# Fitting a helical minibinder to a DUF385 protein

A phenylalanine, the first of two neighbors in a helix late in the chain, is a landmark on our target, a bacterial DUF385 domain-containing protein. The binder is a 66-residue minibinder with three helices. Nothing here is measured in an experiment: structures and binding effects alike are computed predictions.

Target sequence: MNPWRLINPIISLLARSPLHFVISHQLLVVSFTGAKSGKQYLVPLSYHKHSSSYTCVTLRSNIWWRNLKSLPKTKIWLKGHLVDVDLTLEFKDDKNVEKTLREIVTDNRIEAFFANIKLQKDGQPIQNDLFKAAQLHTVLTFKLSS

Starting binder: MTLEELEKEHEALLEEAKEEGYGDFVENFVNFVAVAFEAFGGDLDKEKDRKKFLSDMIKAIKEILS

Predicted complex (target, then binder):
């Protein structure tokens, strides 16, 4: 099922509100089959795009991403299109997570708030918040398959 | 509608979405919108803001389920 069928009604409703900027925010939807249930799952994530890579973060305590540990490839929905991607996960090296989080949250109030990181007036993250958040998050990097 | 009535209707619609197979996705997206709302100065502990938010989410979920 195309998850944009579900997202679009909410977007249309929000288009006339102060939250209209949320609907143009960069979202992808991860599509995967649950290892235990065999059911299809759809998980929306904000992303930071760099070249052909789409970087997302989620709480390390979440269970859903652990279904992806054994899957070097998966599918994501980008702007209503299902695409095949290579997947890498970072949840062991907190310094790598920290570097990624800094890149994602700098000058980005929505991403900073999702990660529980306060931003200084110049848009840079408070270092203590960034350090703590890095211990609590997993990075998912989706790279378009060649 | 009162805040209590809106909360009950919202919860009922979330349960209906789960029964239709949308539950996890719909709930996750509603939470995303809630976080964005607060990031831009909204206060979901404030009755006025919470009522408006729930009214909008109820309308959106009904459209999804229609």
């Amino acid at each position: 099922m195309n998850p944009w069928r579900l997202i679009n009604p909410i977007i249309s409703l929000l288009a006339r509100s102060p939250l209209h900027f949320v609907i143009s925010h960069q979202l992808l939807v991860v599509s995967f089959t649950g290892a235990k249930s065999g059911k299809q799952y759809l998980v929306p994530l904000s992303y930071h795009k760099h070249s052909s890579s789409y970087t997302c973060v989620t709480l390390r305590s979440n269970i859903w991403w652990r279904n992806l540990k054994s899957l070097p490839k998966t599918k994501i929905w980008l702007k209503g299109h299902l695409v095949d991607v290579d997947l890498t996960l970072e949840f062991k090296d907190d310094k790598n997570v920290e570097k990624t989080l800094r890149e994602i949250v700098t000058d980005n109030r929505i991403e900073a708030f999702f990660a529980n990181i306060k931003l200084q007036k110049d848009g840079q993250p408070i270092q203590n918040d960034l350090f703590k958040a890095a211990q609590l998050h997993t990075v998912l990097t989706f790279k378009l398959s060649s | 509608m009162t805040l209590e009535e809106l909360e009950k209707e919202h919860e009922a619609l979330l349960e209906e979405a789960k029964e239709e197979g949308y539950g996890d996705f719909v709930e996750n997206f509603v939470n995303f919108v809630a976080v964005a709302f607060e990031a831009f100065g909204g206060d979901l502990d404030k009755e006025k803001d919470r009522k408006k938010f729930l009214s909008d989410m109820i309308k959106a979920i009904k459209e999804i389920l229609s």

That landmark is the target's Phe113, and the site also takes in its N-terminal helix and several strand residues. Each trial mutates the best design so far, called the parent, and is compared with it.

## The binder's middle helix and its neighbors

What happens when F25T+V35S+A39R puts polar side chains at three nonpolar positions of the binder's second helix? The starting design has no reliable placement on the target, so the old residues have no assignable contacts. Predicted affinity decreases. The variant has no reliable placement either, which makes the comparison tentative, though losing hydrophobic surface is a plausible cost.

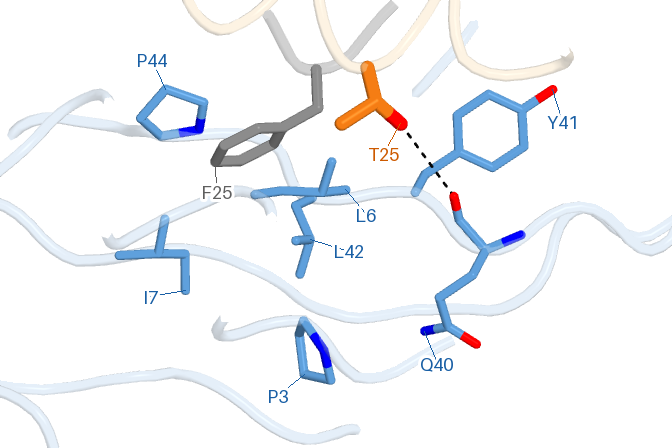
F25T is shown with the old side chain in gray, the new one in orange, and target residues including Pro3, Leu6, Ile7 and Leu42 in blue. These views use one predicted model apiece and draw its polar contacts as dashes; the description keeps to bonds found in a majority of the models.

How does E11K+L14K+E63A fare, making the first and third helices more positive? With no known partners for the old residues, there is only chemistry to go on. The combination is computed to be unfavorable. The binding position remains uncertain, so contacts offer no explanation.

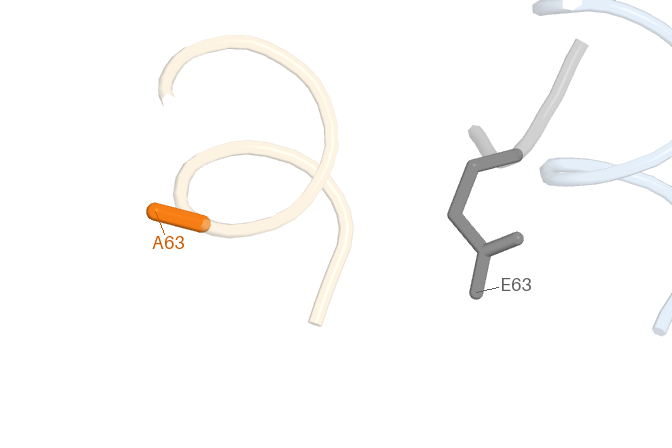
E63A is shown with the old binder overlaid on the new pose and no target residue near enough to draw.

What about F37Y+E38V+F40M, which changes two phenylalanines and a glutamate, all without defined partners, late in the second helix? Predicted binding is weaker. No dependable interface emerges, and the effects of the three mutations cannot be separated.

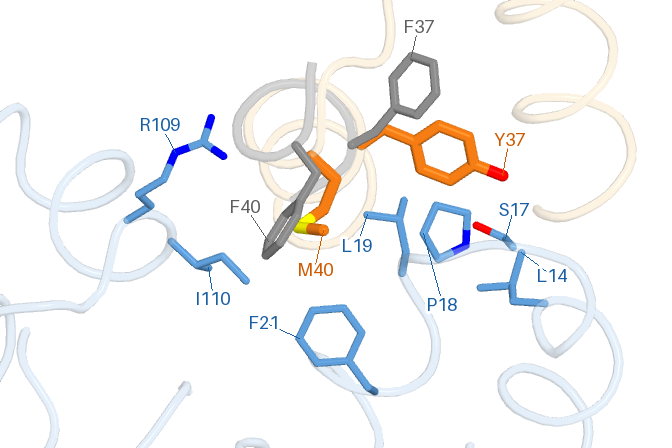
F40M and F37Y appear with target residues including Pro18, Leu19, Phe21 and Ile110.

Does F40Y alone make a difference? It adds a hydroxyl to the binder's Phe40, whose surroundings are undefined. Predicted affinity is lower. A hydroxyl can be costly to bury, but with the placement still unsettled, that is only a guess.

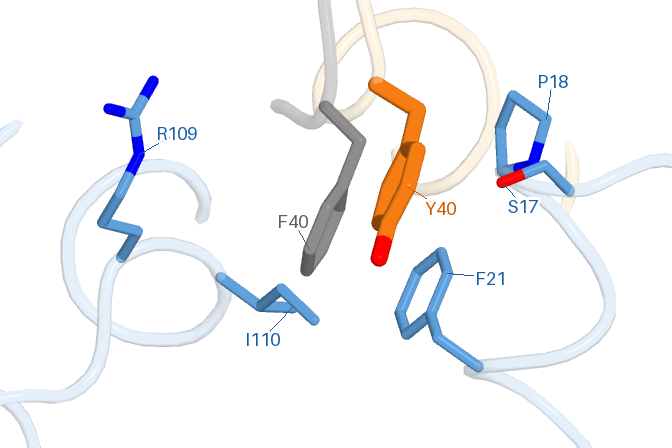
F40Y appears with target Ser17, Pro18, Phe21, Arg109 and Ile110.

What follows from D24M, which trades a charge with no known partner for a flexible, nonpolar side chain early in the second helix? The mutation is expected to reduce affinity. The modelled complex is again too uncertain to say why.

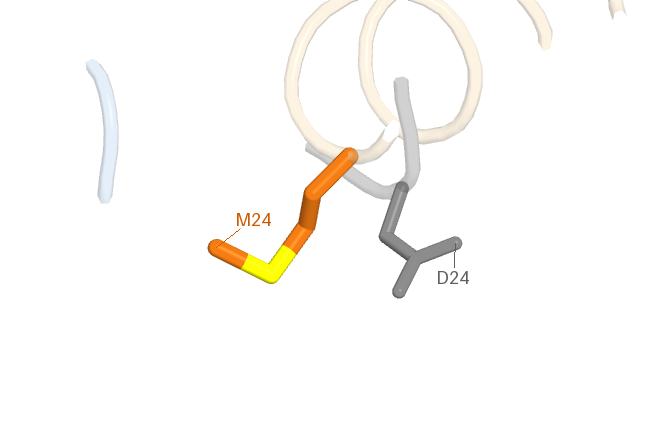
D24M is shown with the old binder superimposed on the new pose and no target residue within drawing range.

And F25S, which replaces the next residue's ring, also without assigned contacts, with a small polar group? Predicted affinity decreases. Serine offers much less surface to bury, which may matter, but there is no trustworthy pose to confirm it.

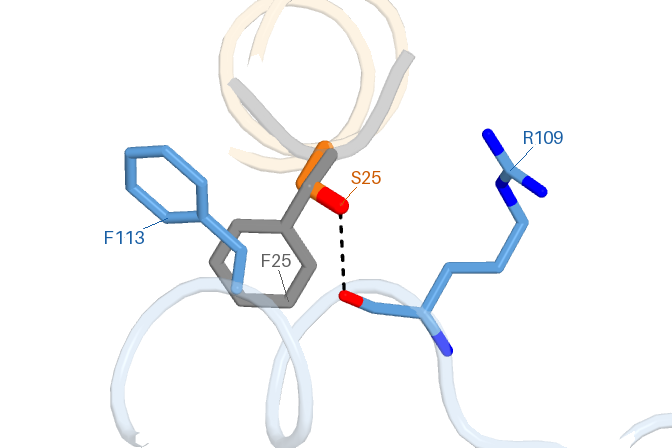
F25S is shown with target Arg109 and Phe113, the old binder overlaid on the new pose.

What does F40L do? The parent is still the starting design, with no defined contacts for Phe40, and the mutation swaps its flat ring for a branched aliphatic group. Predicted binding is much stronger. The binder now takes a well-defined position, with Leu40 nestled against the target's Pro18, Leu19 and Ile110. Compact leucine probably fits between these helical segments better than the larger rings of phenylalanine or tyrosine. Methionine appears here only alongside other mutations, so its own fit is unknown. F40L is carried forward.

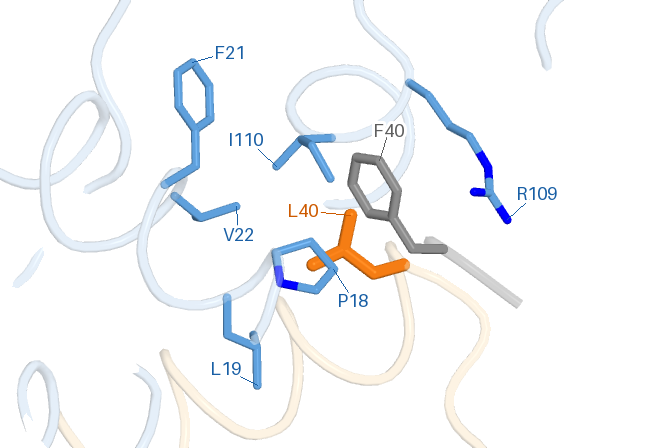
F40L appears with target residues including Pro18, Leu19, Val22 and Ile110.

## The binder's first loop and the target's N-terminus

How does the new parent respond to E11K+Y22W+N31D? The binder's Tyr22, in the loop before the second helix, rests against target Met1, while Glu11 and Asn31 make no consistent contact. Predicted affinity increases greatly. Trp22 keeps Met1 and also reaches the target's Asn2 and Arg5, although binder Phe32 loses touch with target Val22. Lys11 and Asp31 find no lasting partners. The broader indole ring is the likeliest contributor, since it covers more of the target's N-terminus, but its effect is not isolated. All three mutations join F40L in the parent.

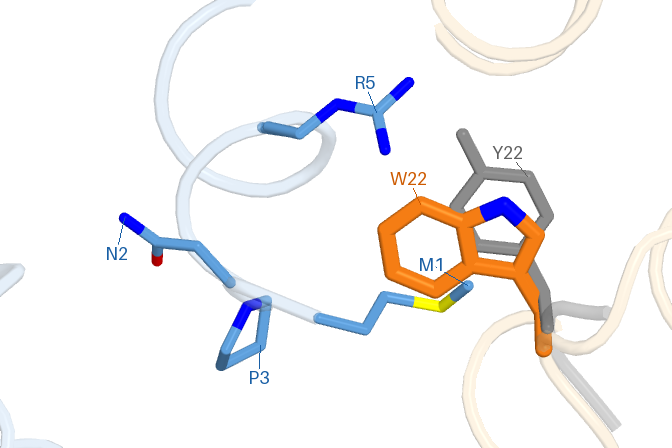
Y22W appears with target Met1, Asn2, Pro3 and Arg5.

## Along the second helix and behind it

What is the effect of F32E+V35A+E38K? Binder Phe32 lies against target Leu27, Ser46 and Phe114. Binder Val35 meets target Phe113 and Phe114, and Glu38 leans on Phe113. Predicted binding is far weaker, and the binder no longer has a reliable placement. Putting a carboxylate on a largely nonpolar patch while trimming the nearby valine probably undermines packing around the phenylalanine pair, though the charge reversal may contribute too.

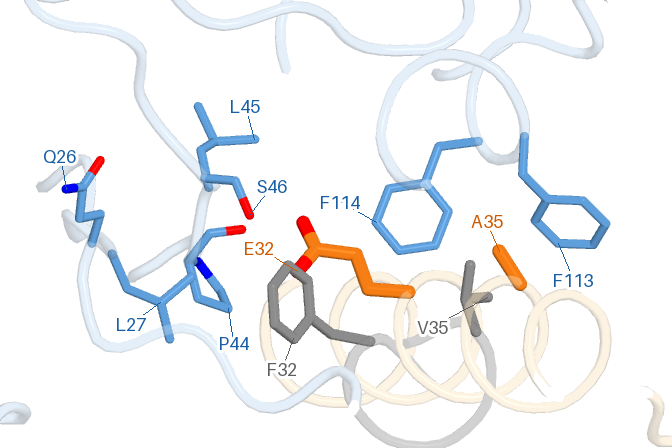
F32E and V35A appear with target residues including Leu27, Ser46, Phe113 and Phe114.

How does a longer side chain, A39M, suit the spot where binder Ala39 touches target Ile110 and Phe113? It is computed to be strongly unfavorable. Met39 touches the same residues, but binder Glu38 loses Phe113 and Leu40 loses Ile110. Alanine seems to let the helix sit close, whereas methionine may prop it away from the target. A hydrophobic side chain needs room as well as hydrophobic partners.

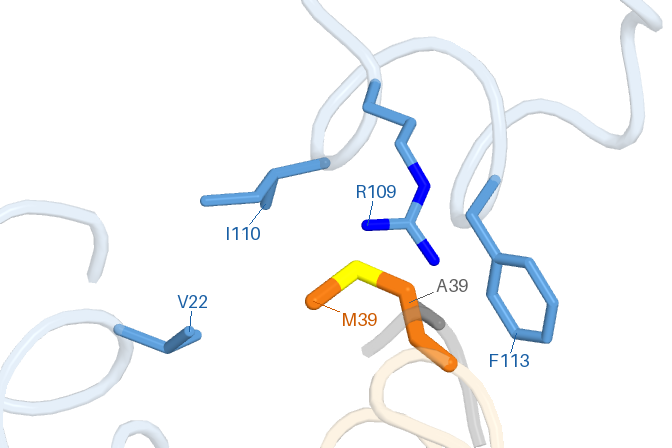
A39M appears with target Val22, Arg109, Ile110 and Phe113.

What comes of G21I+V26I+F29T, which enlarges two residues and shrinks a third? In the binder's loop, Gly21 only grazes target Met1. On the second helix, Val26 meets target Leu6, and Phe29 sits among target Leu6, Ile7, Ile10, Ile23 and Leu27. Predicted affinity is lower. Ile21 now rests on Met1 and Ile26 keeps Leu6, but Thr29 retains only Leu6. Nearby, binder Phe32 gains target Ile23 and Leu45, and binder Val33 shifts from Ile23 to Ile10. Losing the ring that bridges the target's helices and a strand probably outweighs these gains.

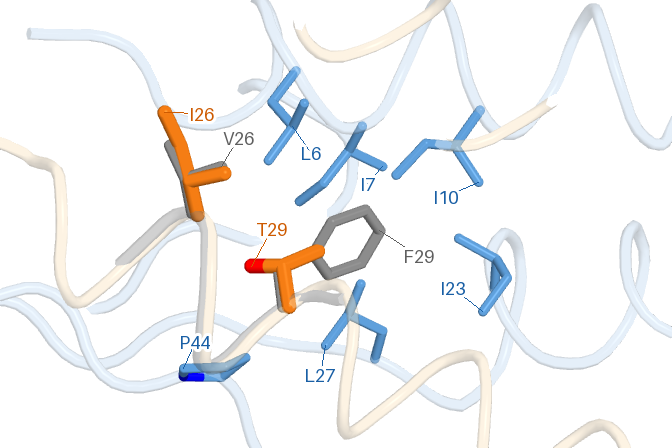
F29T and V26I appear with target residues including Leu6, Ile7, Ile10, Ile23 and Leu27.

Does L14K matter on its own? The binder's Leu14, on the first helix, has no persistent contact with the target. Predicted affinity is essentially unchanged. Lys14 has none either, which likely explains the indifference, and the parent keeps its leucine.

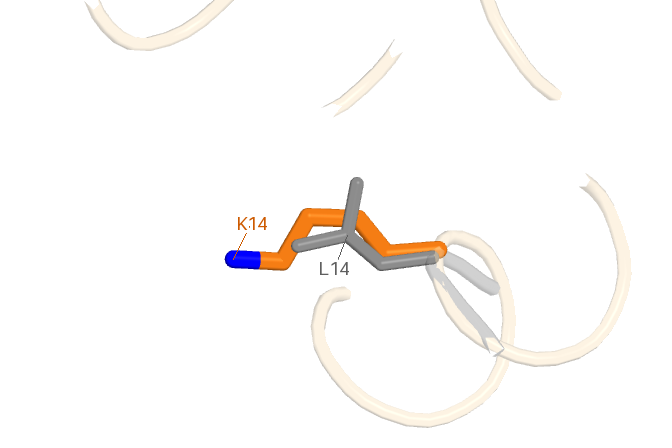
L14K is shown with no target residue close enough to include.

## Around the target's N-terminal helix

Where does W22Y+V26A+N28Q lead? Binder Trp22 covers target Met1, Asn2 and Arg5, Val26 touches target Leu6, and Asn28 lies against target Pro44. The set is expected to reduce affinity. Tyr22 reaches only Met1, Ala26 just brushes Leu6, and Gln28 keeps Pro44. Binder Phe32 and Ala36 pick up target Val22, and Ala60 picks up target Pro9. Those additions apparently do not make up for thinner coverage of the N-terminus, though the cost cannot be assigned to one mutation.

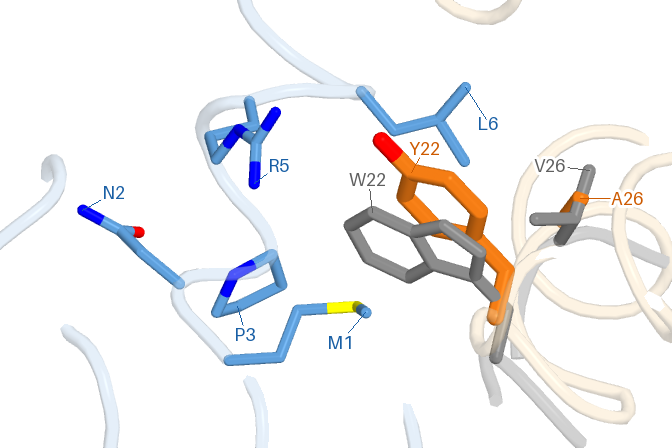
W22Y and V26A appear with target Met1, Asn2, Pro3, Arg5 and Leu6.

What should we expect of F25T+F29H+A39L? Binder Phe25 spans the target's Pro3, Leu6 and Ile7 and its strand residues Val29, Leu42 and Pro44. Binder Phe29 fills the adjoining leucine and isoleucine patch, and Ala39 meets target Ile110 and Phe113. Predicted affinity decreases sharply, and no dependable pose remains. Each mutation offers a plausible cause: threonine is much smaller than phenylalanine, histidine brings polar atoms to an oily surface, and leucine may crowd position 39 as methionine seems to.

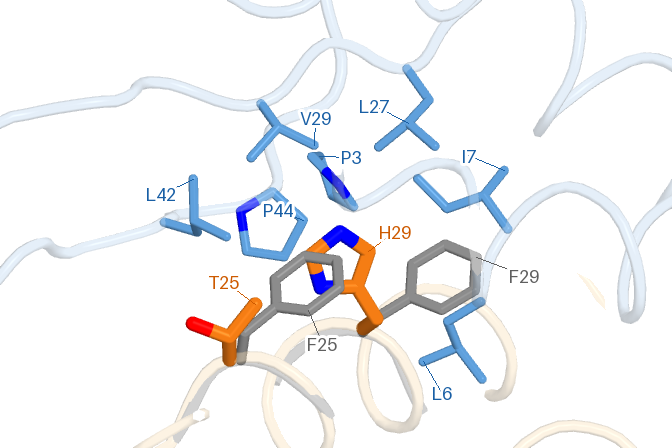
F29H and F25T are shown with the variant overlaid on the earlier design's pose, among target residues including Leu6, Ile7, Leu27 and Pro44.

## The binder's flanking helices

What if W22Q+A60F+E63F removes the loop's aromatic ring and adds two to the third helix? Binder Trp22 lies over target Met1, Asn2 and Arg5, while Ala60 touches target Ile10 and Glu63 touches target Pro9. Predicted binding is much weaker. Gln22 merely skims target Leu6, Phe60 meets Leu6 and Ile10, and Phe63 stays on Pro9. Binder Asp24 gains a salt bridge to target Lys39, and Phe32 gains target Pro44 and Leu45. However, binder Phe25 loses Pro44, and both Val26 and Phe29 lose Leu6. The missing indole may be costly, and Phe60 may also displace the second helix from Leu6.

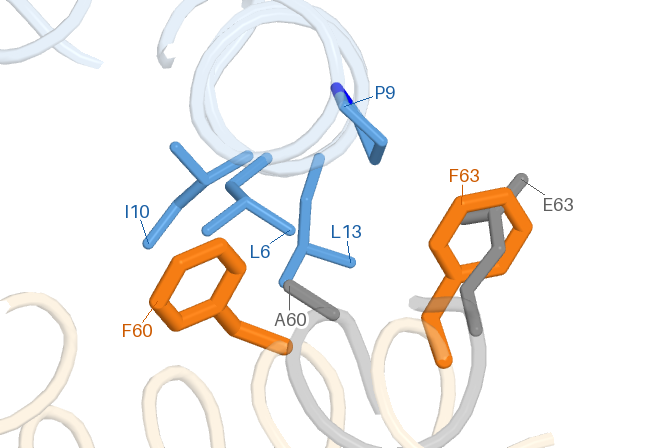
A60F and E63F appear with target Leu6, Pro9, Ile10 and Leu13.

How about H10F, on the first helix, where the binder's His10 has no regular contact with the target? Predicted affinity is far lower. Phe10 does not engage the target either, so the contacts leave this result unexplained. An effect on the binder's own fold is one possibility.

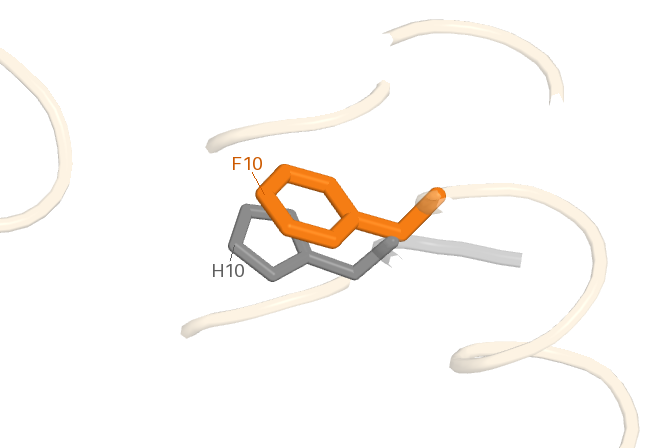
H10F is shown with no target residue in drawing range.

## The interface as a whole

The best design overall is the starting binder with E11K+Y22W+N31D+F40L. Its predicted binding is much stronger than that of the start, and its interface is modelled with confidence.

Final binder: MTLEELEKEHKALLEEAKEEGWGDFVENFVDFVAVAFEALGGDLDKEKDRKKFLSDMIKAIKEILS

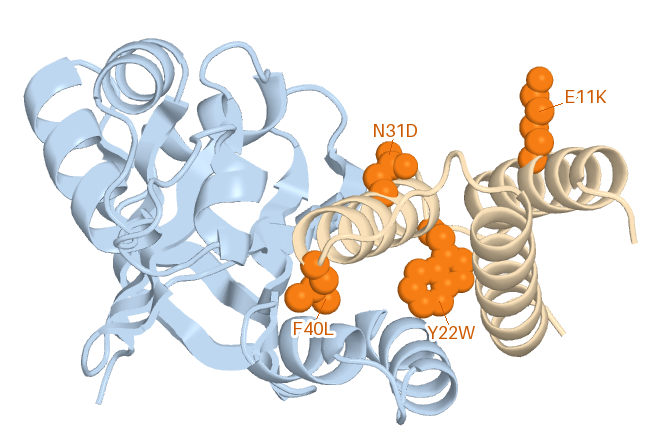
The whole final complex is shown with the target in pale blue, the binder in pale orange, and side chains that differ from the start as orange spheres.

The predictions favor a largely hydrophobic second helix laid across the site. On the binder, Phe25 and Phe29 bridge the target's N-terminal helix and strands, while Phe32 and Val35 meet the region of target Phe113 and Phe114. The third helix adds support along target Arg5, Pro9, Ile10 and Leu13, including a backbone hydrogen bond from binder Ile64 to Arg5.

Single mutations give the clearest guidance: the predictions prefer leucine to an aromatic ring at binder position 40, alanine to methionine at 39, and histidine to phenylalanine at 10, even though that position lies outside the interface. Combined mutations suggest, less certainly, a broad tryptophan ring at 22, phenylalanines at 25, 29 and 32, valines at 26 and 35, and a small residue at 60. For predicted affinity, the things to avoid are small or polar replacements for those aromatic residues and added bulk where the binder already sits close to the target.